Engineer: The target is the transcription regulator BetR N-terminal domain-containing protein from Boudabousia marimammalium.

Target sequence: MGKINTLVTSRVNDWLESTGVRQVALGQSLGISQPQISRRLKGQISWTLGDVEKLAELGALSTPLIDEGDDE

Starting nanobody, numbered sequentially: QVQLVESGGRLVQTGGSLRLSCAASGDTFSIKGMGWFRQAPGKEREFVAAIYSKVDLTYYADSVAGRFTISRDNAKNTVALQMNSLKPEDTAIYYCAAAKGNEGDDDYDYWGQGTQVTVSS

This is the structural model for those sequences.
């Protein structure tokens, strides 16, 4: 699992917790199924660039992916 | 402690429209999402729609997508469900629900008493 993919997963998990958004709801917004969301969150498959664009539009990546803090 | 009160359920004809409302009161700052569920006689309660307080995001069950619209007035802590193109299979008791977290789709913390919607043939 690459560092960028792990960082995206961490941001999405934090965002899901803070907003209460369910995985099925995120999946509907990304155009993918809940199992596809779950596999990404578990690190079994990688987020696509299209996924990342949509996540950014939703505000799920509000903390920059390039470190402005200490996410590593 | 959160109280949820549904309103607007009534008898309508097939193809008709109906708007349900849910008012939340009490410790509403802890609510992250609100949704609608329904239960037809002899069936399990099923998810209908959800809306989230911190994001402009809605989610619909496949059976109602394109016909139902959920909306939120955060200033009044109310959620509405606009139901168009109603079918007899939409007949059910509709429940408002509220969640403090993002646990399973049916794992909501607070529930209303329900409002009856009946769609005649």
């Amino acid at each position: 699992m690459g560092k960028i993919n792990t960082l995206v997963t961490s941001r999405v998990n934090d965002w899901l917790e803070s907003t209460g958004v369910r995985q099925v709801a995120l999946g509907q917004s990304l155009g993918i199924s809940q199992p596809q969301i779950s596999r990404r969150l578990k690190g079994q498959i990688s987020w696509t660039l299209g996924d990342v664009e949509k996540l950014a539009e939703l505000g799920a990546l509000s903390t920059p992916l390039i470190d402005e803090g200490d996410d590593e | 402690q959160v109280q949820l009160v549904e309103s607007g359920g009534r008898l309508v004809q097939t193809g008709g429209s109906l708007r349900l409302s849910c008012a939340a009161s009490g410790d509403t700052f802890s609510i992250k999402g609100m949704g609608w569920f329904r239960q037809a006689p002899g069936k399990e309660r099923e998810f209908v729609a959800a809306i989230y307080s911190k994001v402009d995001l809605t989610y619909y069950a496949d059976s109602v997508a394109g016909r139902f619209t959920i909306s939120r007035d955060n200033a009044k802590n109310t959620v509405a469900l606009q139901m168009n193109s109603l079918k007899p299979e939409d007949t059910a008791i509709y429940y408002c629900a509220a969640a403090k977290g993002n646990e399973g789709d049916d794992d909501y913390d607070y529930w209303g008493q329900g409002t009856q919607v009946t769609v005649s043939s």

Analyst: Every structure and every verdict on binding here is computed, not measured.

Engineer: What does L57F+Y59W+Y108F do? In the binder's CDR2, L57 rests on target A25 and Y59 on target V24, A25 and Q28. Y108, in CDR3, grazes target R22.

Analyst: The variant is a far poorer predicted binder, with no reliable pose. Larger rings at 57 and 59 may crowd the target helix, but the three edits can't be separated.

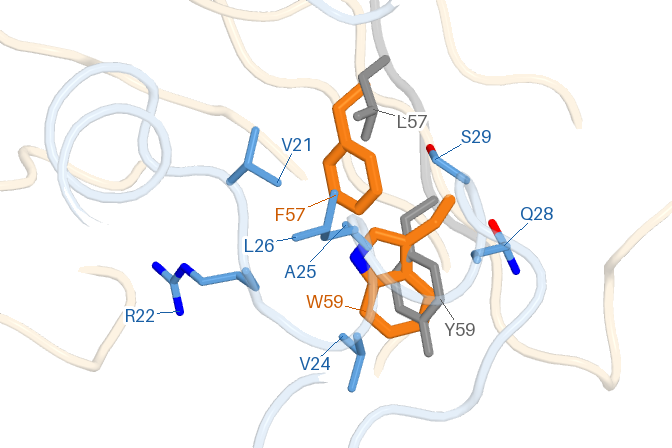
L57F+Y59W overlaid on the earlier pose near target V24, A25 and Q28, with old side chains gray, new ones orange and target residues blue. The close-ups each come from a single predicted structure, whose polar contacts are dashed; only those that persist from model to model count as bonds in the text.

Engineer: And L57W+N102W+G104V? Besides L57 on target A25, this changes CDR3, where N102 touches target G20 and hydrogen-bonds to the backbone of target L16, and G104's backbone bonds to target R22.

Analyst: It comes out far behind in the prediction, and its placement is uncertain. Two tryptophans add considerable bulk, and valine may forbid a backbone shape that glycine allows.

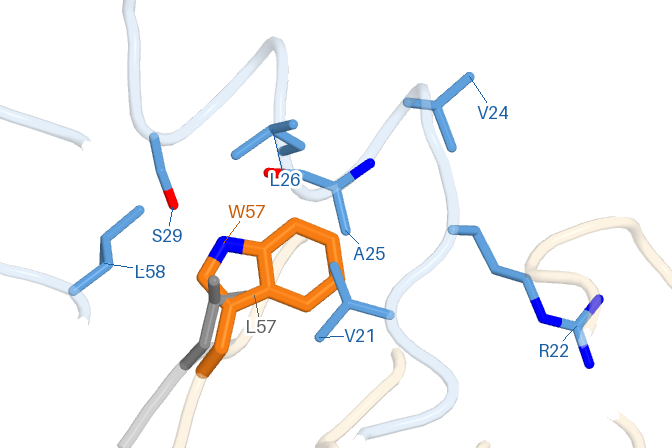
L57W overlaid on the earlier pose near target V21, A25 and S29.

Engineer: What about Y52F+L57V? L57 meets target A25, while CDR2's Y52 lies against target G20, V21, R22 and A25 and hydrogen-bonds to R22's backbone.

Analyst: The predicted effect is strongly negative, leaving no dependable pose. Phenylalanine lacks the hydrogen-bonding hydroxyl and valine has less reach than leucine, so either edit could loosen the fit.

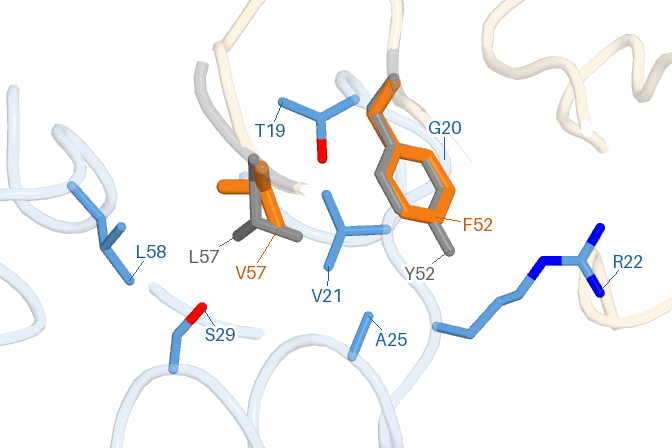
Y52F+L57V overlaid on the earlier pose near target G20, V21, R22 and A25.

Engineer: How does K32L+D106Y fare? CDR1's K32 bonds to the backbone of target E17 and touches target S18, T19 and G20. D106, in CDR3, has no stable contact.

Analyst: This is a better predicted binder and becomes the best design so far. L32 sits against target T19 and G20, and Y106 brushes target V24. The binder's N102 and D105 gain contacts with target R22, and D105 bonds to the backbone of target Q23. Leucine may cover the helix end without the cost of burying a charge, though the credit belongs to the pair.

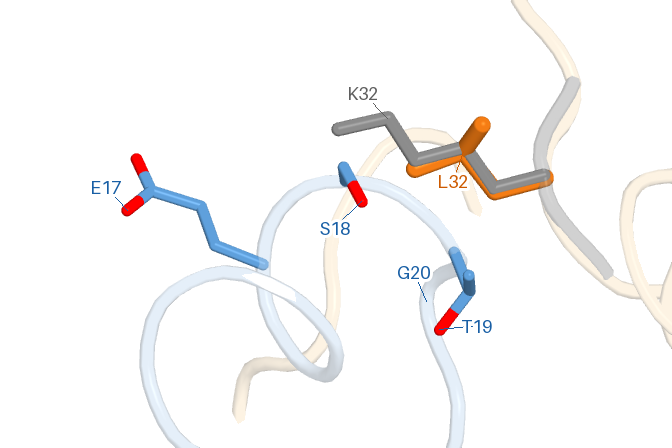
K32L beside target E17, S18, T19 and G20.

Engineer: From there, what of L32Y+T58R+G101L? L32 covers target T19 and G20, CDR2's T58 skims target Q28, and G101's backbone, in CDR3, bonds to target R22.

Analyst: That variant comes out behind in the prediction, without a trustworthy pose. All three side chains grow, and those at 32 and 101 may lack room beside the target's loop.

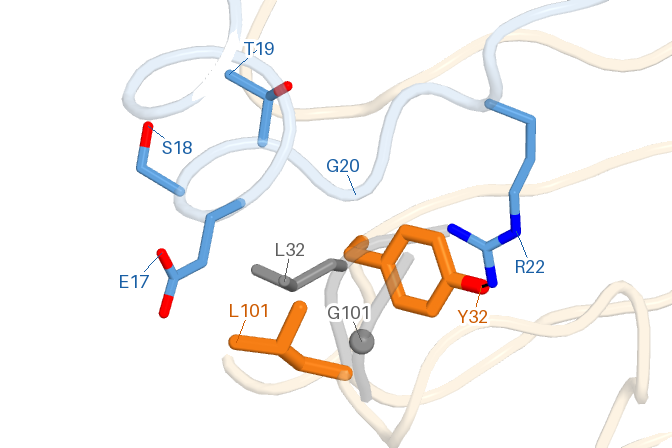
L32Y+G101L near target T19, G20 and R22.

Engineer: Next is L32R+V55I+Y108N. L32 touches target T19 and G20, CDR2's V55 touches target W15 and T19, and Y108 only just reaches target R22.

Analyst: Predicted binding falls sharply, and the complex is unresolved. Arginine puts a positive charge back where leucine sat, which may be costly, but so may the extra bulk at 55.

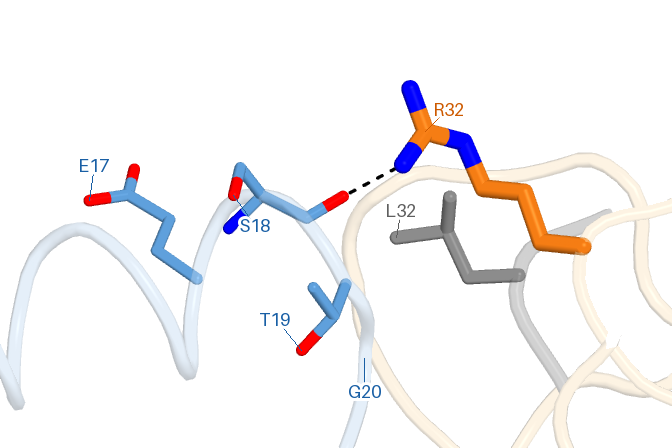
L32R near target E17, S18, T19 and G20.

Engineer: What happens with K54I+Y106G? CDR2's K54 bonds to the backbone of target S18 and leans on target T19, and Y106 brushes target V24.

Analyst: The predicted effect is negative, with no firm placement. Lysine can donate a hydrogen bond to exposed carbonyls at a helix end, which isoleucine's side chain cannot. Glycine also removes a ring and may make CDR3 floppier.

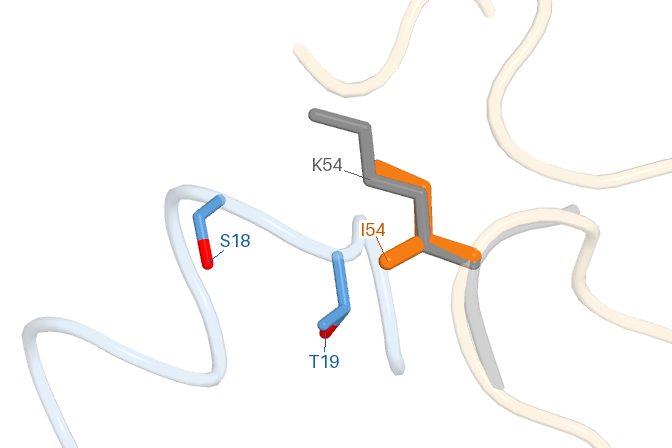
K54I beside target S18 and T19.

Engineer: And L32K+S53W+Y106D? L32 lies on target T19 and G20, Y106 is at the edge of target V24, and CDR2's S53 has no lasting contact.

Analyst: It is a much poorer predicted binder, and no pose is convincing. This amounts to the starting design plus S53W, so it gives up the earlier gain while adding a large ring between the binder's contact residues Y52 and K54.

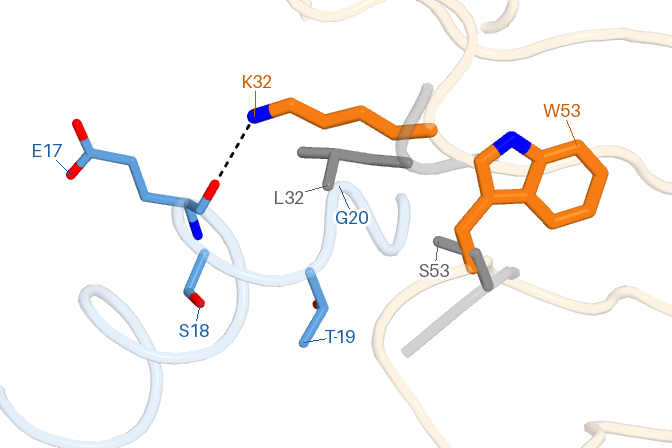
L32K+S53W near target E17, S18, T19 and G20.

Engineer: Consider Y52R+K54R+L57Y. Y52 covers target G20, V21 and A25 and bonds to target R22's backbone. K54 holds target S18 and T19, and L57 lightly meets target W15, V21, A25, S29 and L58.

Analyst: The prediction puts it far behind and cannot place it reliably. Three CDR2 contacts change together. One plausible problem is swapping the ring at 52 for a positive charge close to target R22.

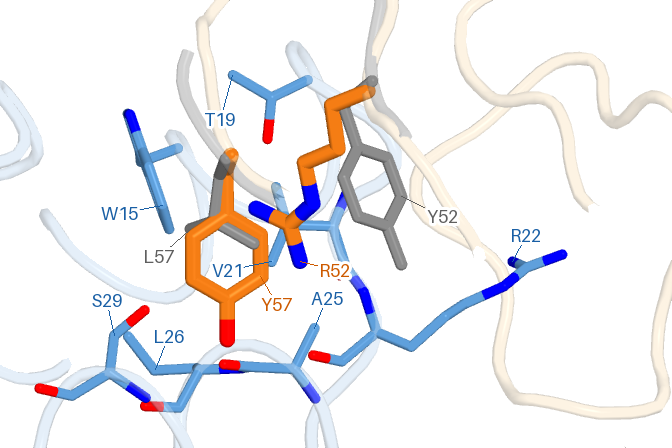
Y52R+L57Y overlaid on the earlier pose near target V21, R22 and A25.

Engineer: What about G101R+Y106W+Y108W, all in CDR3? G101's backbone bonds to target R22, while Y106 and Y108 graze target V24 and R22 respectively.

Analyst: The predicted effect is large and negative, and the pose is uncertain. The added arginine may repel target R22, and the tryptophans may crowd the loop.

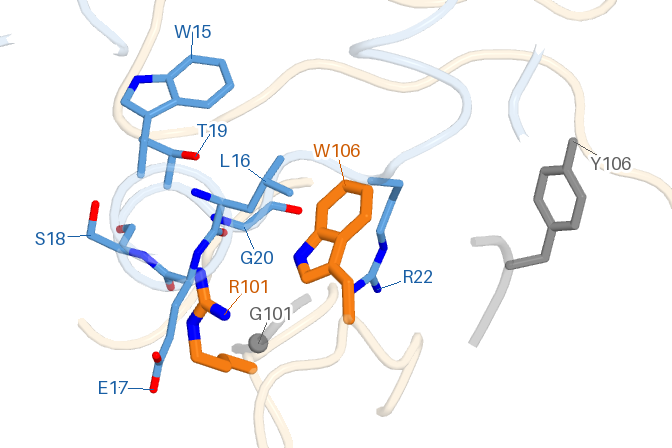
Y106W+G101R overlaid on the earlier pose near target T19, G20 and R22.

Engineer: How about G33S+Y59E+N102Q? CDR1's G33 has no steady partner. Y59 lies along target V24, A25 and Q28, and N102 touches target G20 and bonds to target L16 and R22.

Analyst: This variant comes out ahead in the prediction and is now the best design so far. E59 forms a salt bridge with target R22 while still touching target V24 and A25. S33 makes no steady contact, and Q102 only skims target E17 and R22. The binder's L57 settles against target L58 and Y106 against target R22, while G101 and D105 lose hydrogen bonds. The charge pairing is a likely contributor, though it isn't isolated.

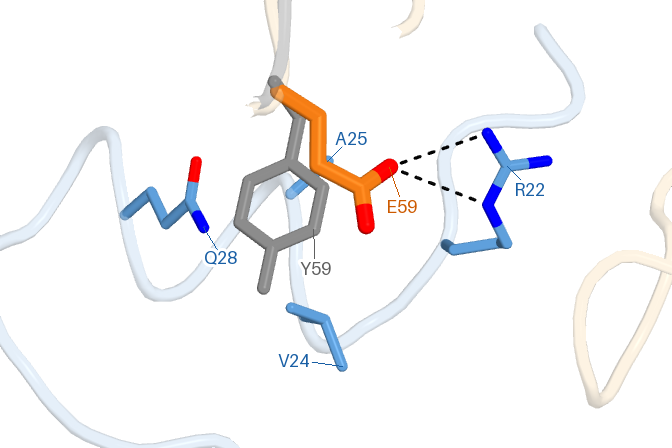
Y59E beside target R22, V24, A25 and Q28.

Engineer: On that design, what does L32D+L57Y+Y106Q do? L32 contacts target T19, L57 contacts target V21 and L58, and Y106 contacts target R22.

Analyst: It is a far poorer predicted binder, with no credible pose. Each edit makes a packing residue more polar. Aspartate may be especially ill suited to the carbonyls at the helix end.

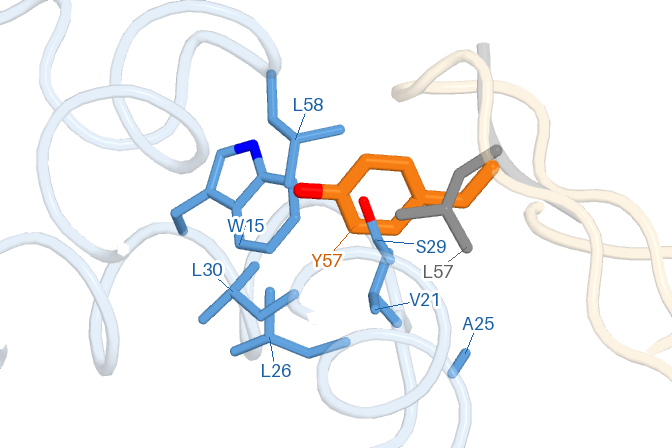
L57Y overlaid on the earlier pose near target V21, A25 and L58.

Engineer: And S53I+E103D? Neither S53 in CDR2 nor E103 in CDR3 touches the target consistently.

Analyst: The predicted effect is positive, so both carry forward in the best design so far. D103's backbone bonds to target R22, while I53 makes no steady contact. L57 gains target S29, and Y52 loses its bond to target R22's backbone. The loops may be adjusting, but these contacts don't clearly explain the gain.

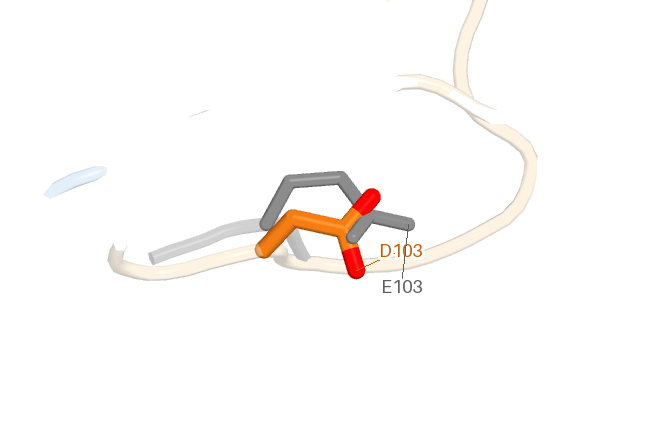
E103D, with no target residue close enough to be drawn.

Engineer: What of D103E+Y108E? D103 has that backbone bond to target R22, and Y108 now has no stable contact.

Analyst: The variant comes out behind in the prediction. E108 forms a salt bridge with target R22, but E103 loses the backbone bond and L57 loses target S29. Undoing E103D may cost more than the new bridge provides.

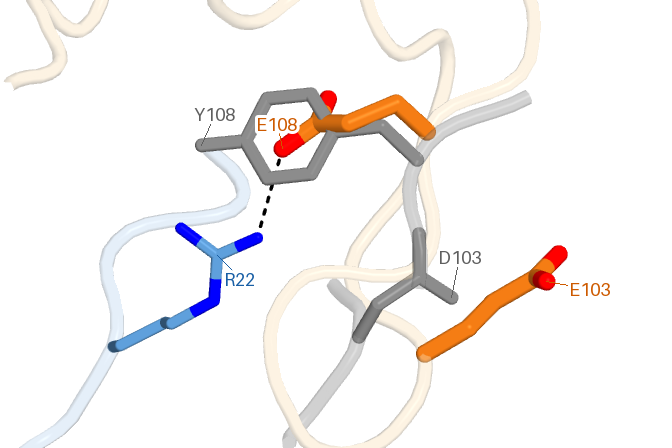
Y108E+D103E near target R22.

Engineer: What about F29S+K100E+Y108E? The binder's F29, in CDR1, and K100 and Y108, in CDR3, all lack steady target contacts.

Analyst: It is a better predicted binder and takes over as the best design so far. E108 again pairs with target R22, this time with D103 retained. The binder's S29 and E100 make no steady contact. A more negative CDR3 may suit the arginine, but Y108E fell behind with a different partner edit, so it can't take sole credit.

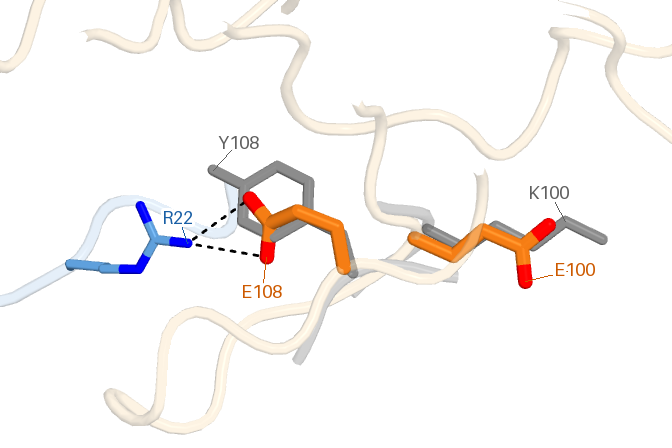
Y108E+K100E near target R22.

Engineer: How does L32I+V55L+Y106R compare? L32 rests on target T19 and G20, V55 on target W15 and T19, and Y106 on target R22.

Analyst: The predicted effect is heavily negative. R106 still touches target R22, but brings like charges together, a likely penalty. I32 keeps only target G20, while L55 keeps both partners. Y52 regains its bond to target R22's backbone, but K54 loses its bond to target S18 and L57 loses target S29.

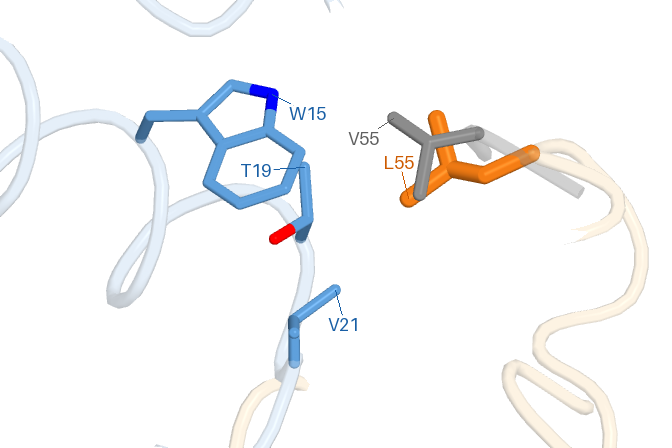
V55L near target W15, T19 and V21.

Engineer: And T58L+E59W? The binder's T58 skims target A25 and Q28. E59 pairs with target R22 and touches target V24 and A25.

Analyst: It lands far behind in the prediction, with no settled pose. Tryptophan cannot form the salt bridge and may be too bulky here. Both variants with W59 fare badly, though each has other edits.

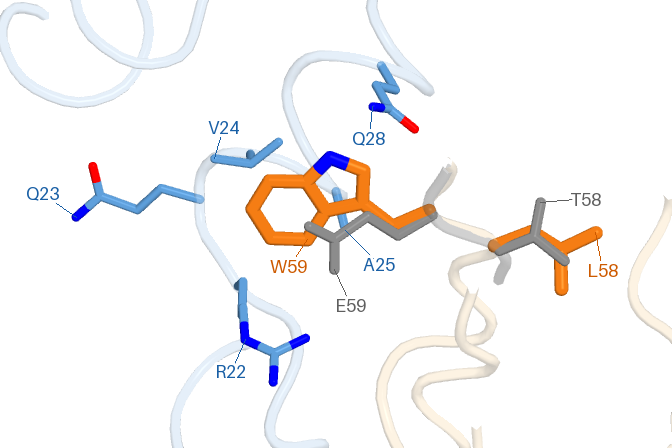
E59W+T58L overlaid on the earlier pose near target R22, V24, A25 and Q28.

Engineer: What does L32I+L57M give? L32 sits on target T19 and G20, and L57 on target A25, S29 and L58.

Analyst: A poorer predicted binder. I32 only grazes its two partners. M57 reaches target W15 and V21 and keeps A25 and L58, but loses S29. Isoleucine branches closer to the backbone and may fit less snugly than leucine, and methionine's wider reach does not rescue the pair.

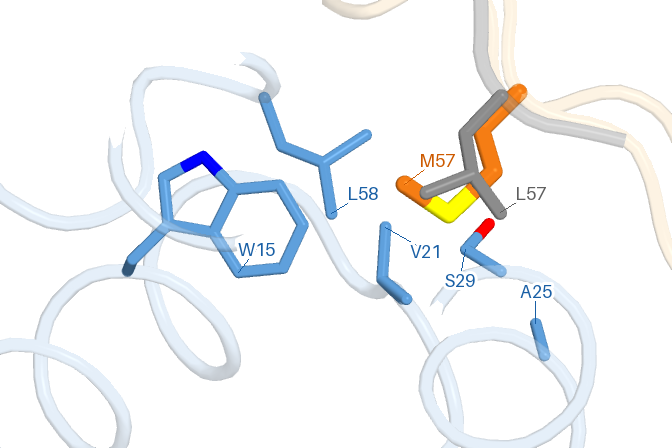
L57M among target W15, V21, A25, S29 and L58.

Engineer: What about L32K+Y106D? L32 lies against target T19 and G20, and Y106 against target R22.

Analyst: This comes out far behind in the prediction. K32 bonds to target E17's backbone and touches target T19, but D106 has no stable contact. Y52, Q102 and E108 all lose interactions with target R22. An acid near that arginine is evidently no guarantee, and the tyrosine may help position it for other partners, although both residues change together.

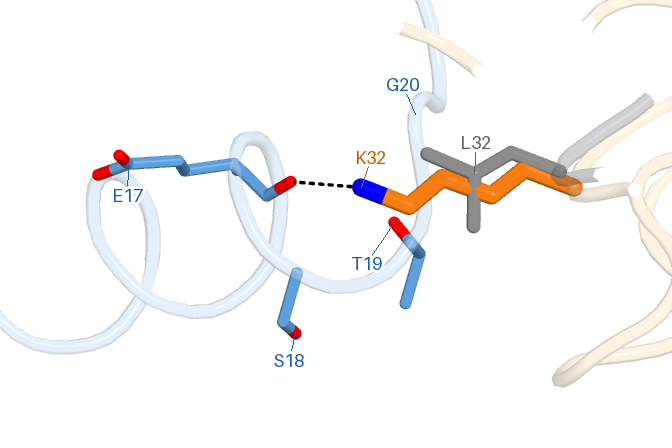
L32K beside target E17, S18, T19 and G20.

Engineer: Which design is best overall?

Analyst: The one carrying F29S+K32L+G33S+S53I+Y59E+K100E+N102Q+E103D+D106Y+Y108E. It is a far better predicted binder than the start, with a moderately confident interface.

Its sequence: QVQLVESGGRLVQTGGSLRLSCAASGDTSSILSMGWFRQAPGKEREFVAAIYIKVDLTEYADSVAGRFTISRDNAKNTVALQMNSLKPEDTAIYYCAAAEGQDGDYDEDYWGQGTQVTVSS

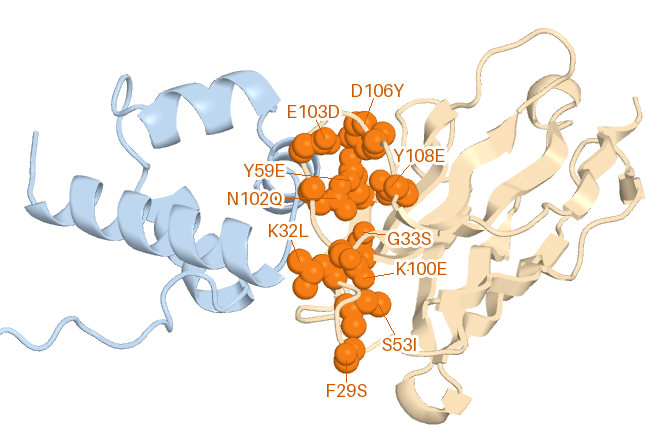
The whole final complex, with the target pale blue, the binder pale orange and side chains that differ from the start as orange spheres.

Engineer: So what does this target want from a binder?

Analyst: The predictions favor surrounding R22, in the target's loop between two helices. Binder E59 and E108 supply salt bridges, Y52 and Q102 hydrogen-bond to it, and Y106 lies against it. Aspartate appears preferable to glutamate at binder position 103.

Around that, they favor modest hydrophobic side chains: binder L32 on target T19 and G20, V55 on target W15 and T19, and L57 on target A25, S29 and L58. The ring of binder Y52 covers target G20, V21 and A25. Hydrogen bonds complete the site, from binder K54 to target S18's backbone and from the backbone of framework Y60 to target Q28.

They disfavor added positive charge near target R22, aromatic rings at binder position 57, tryptophan at 59, and replacing L32 or Y106. Every variant combines edits, so these are patterns across predictions, and no single edit's effect is established.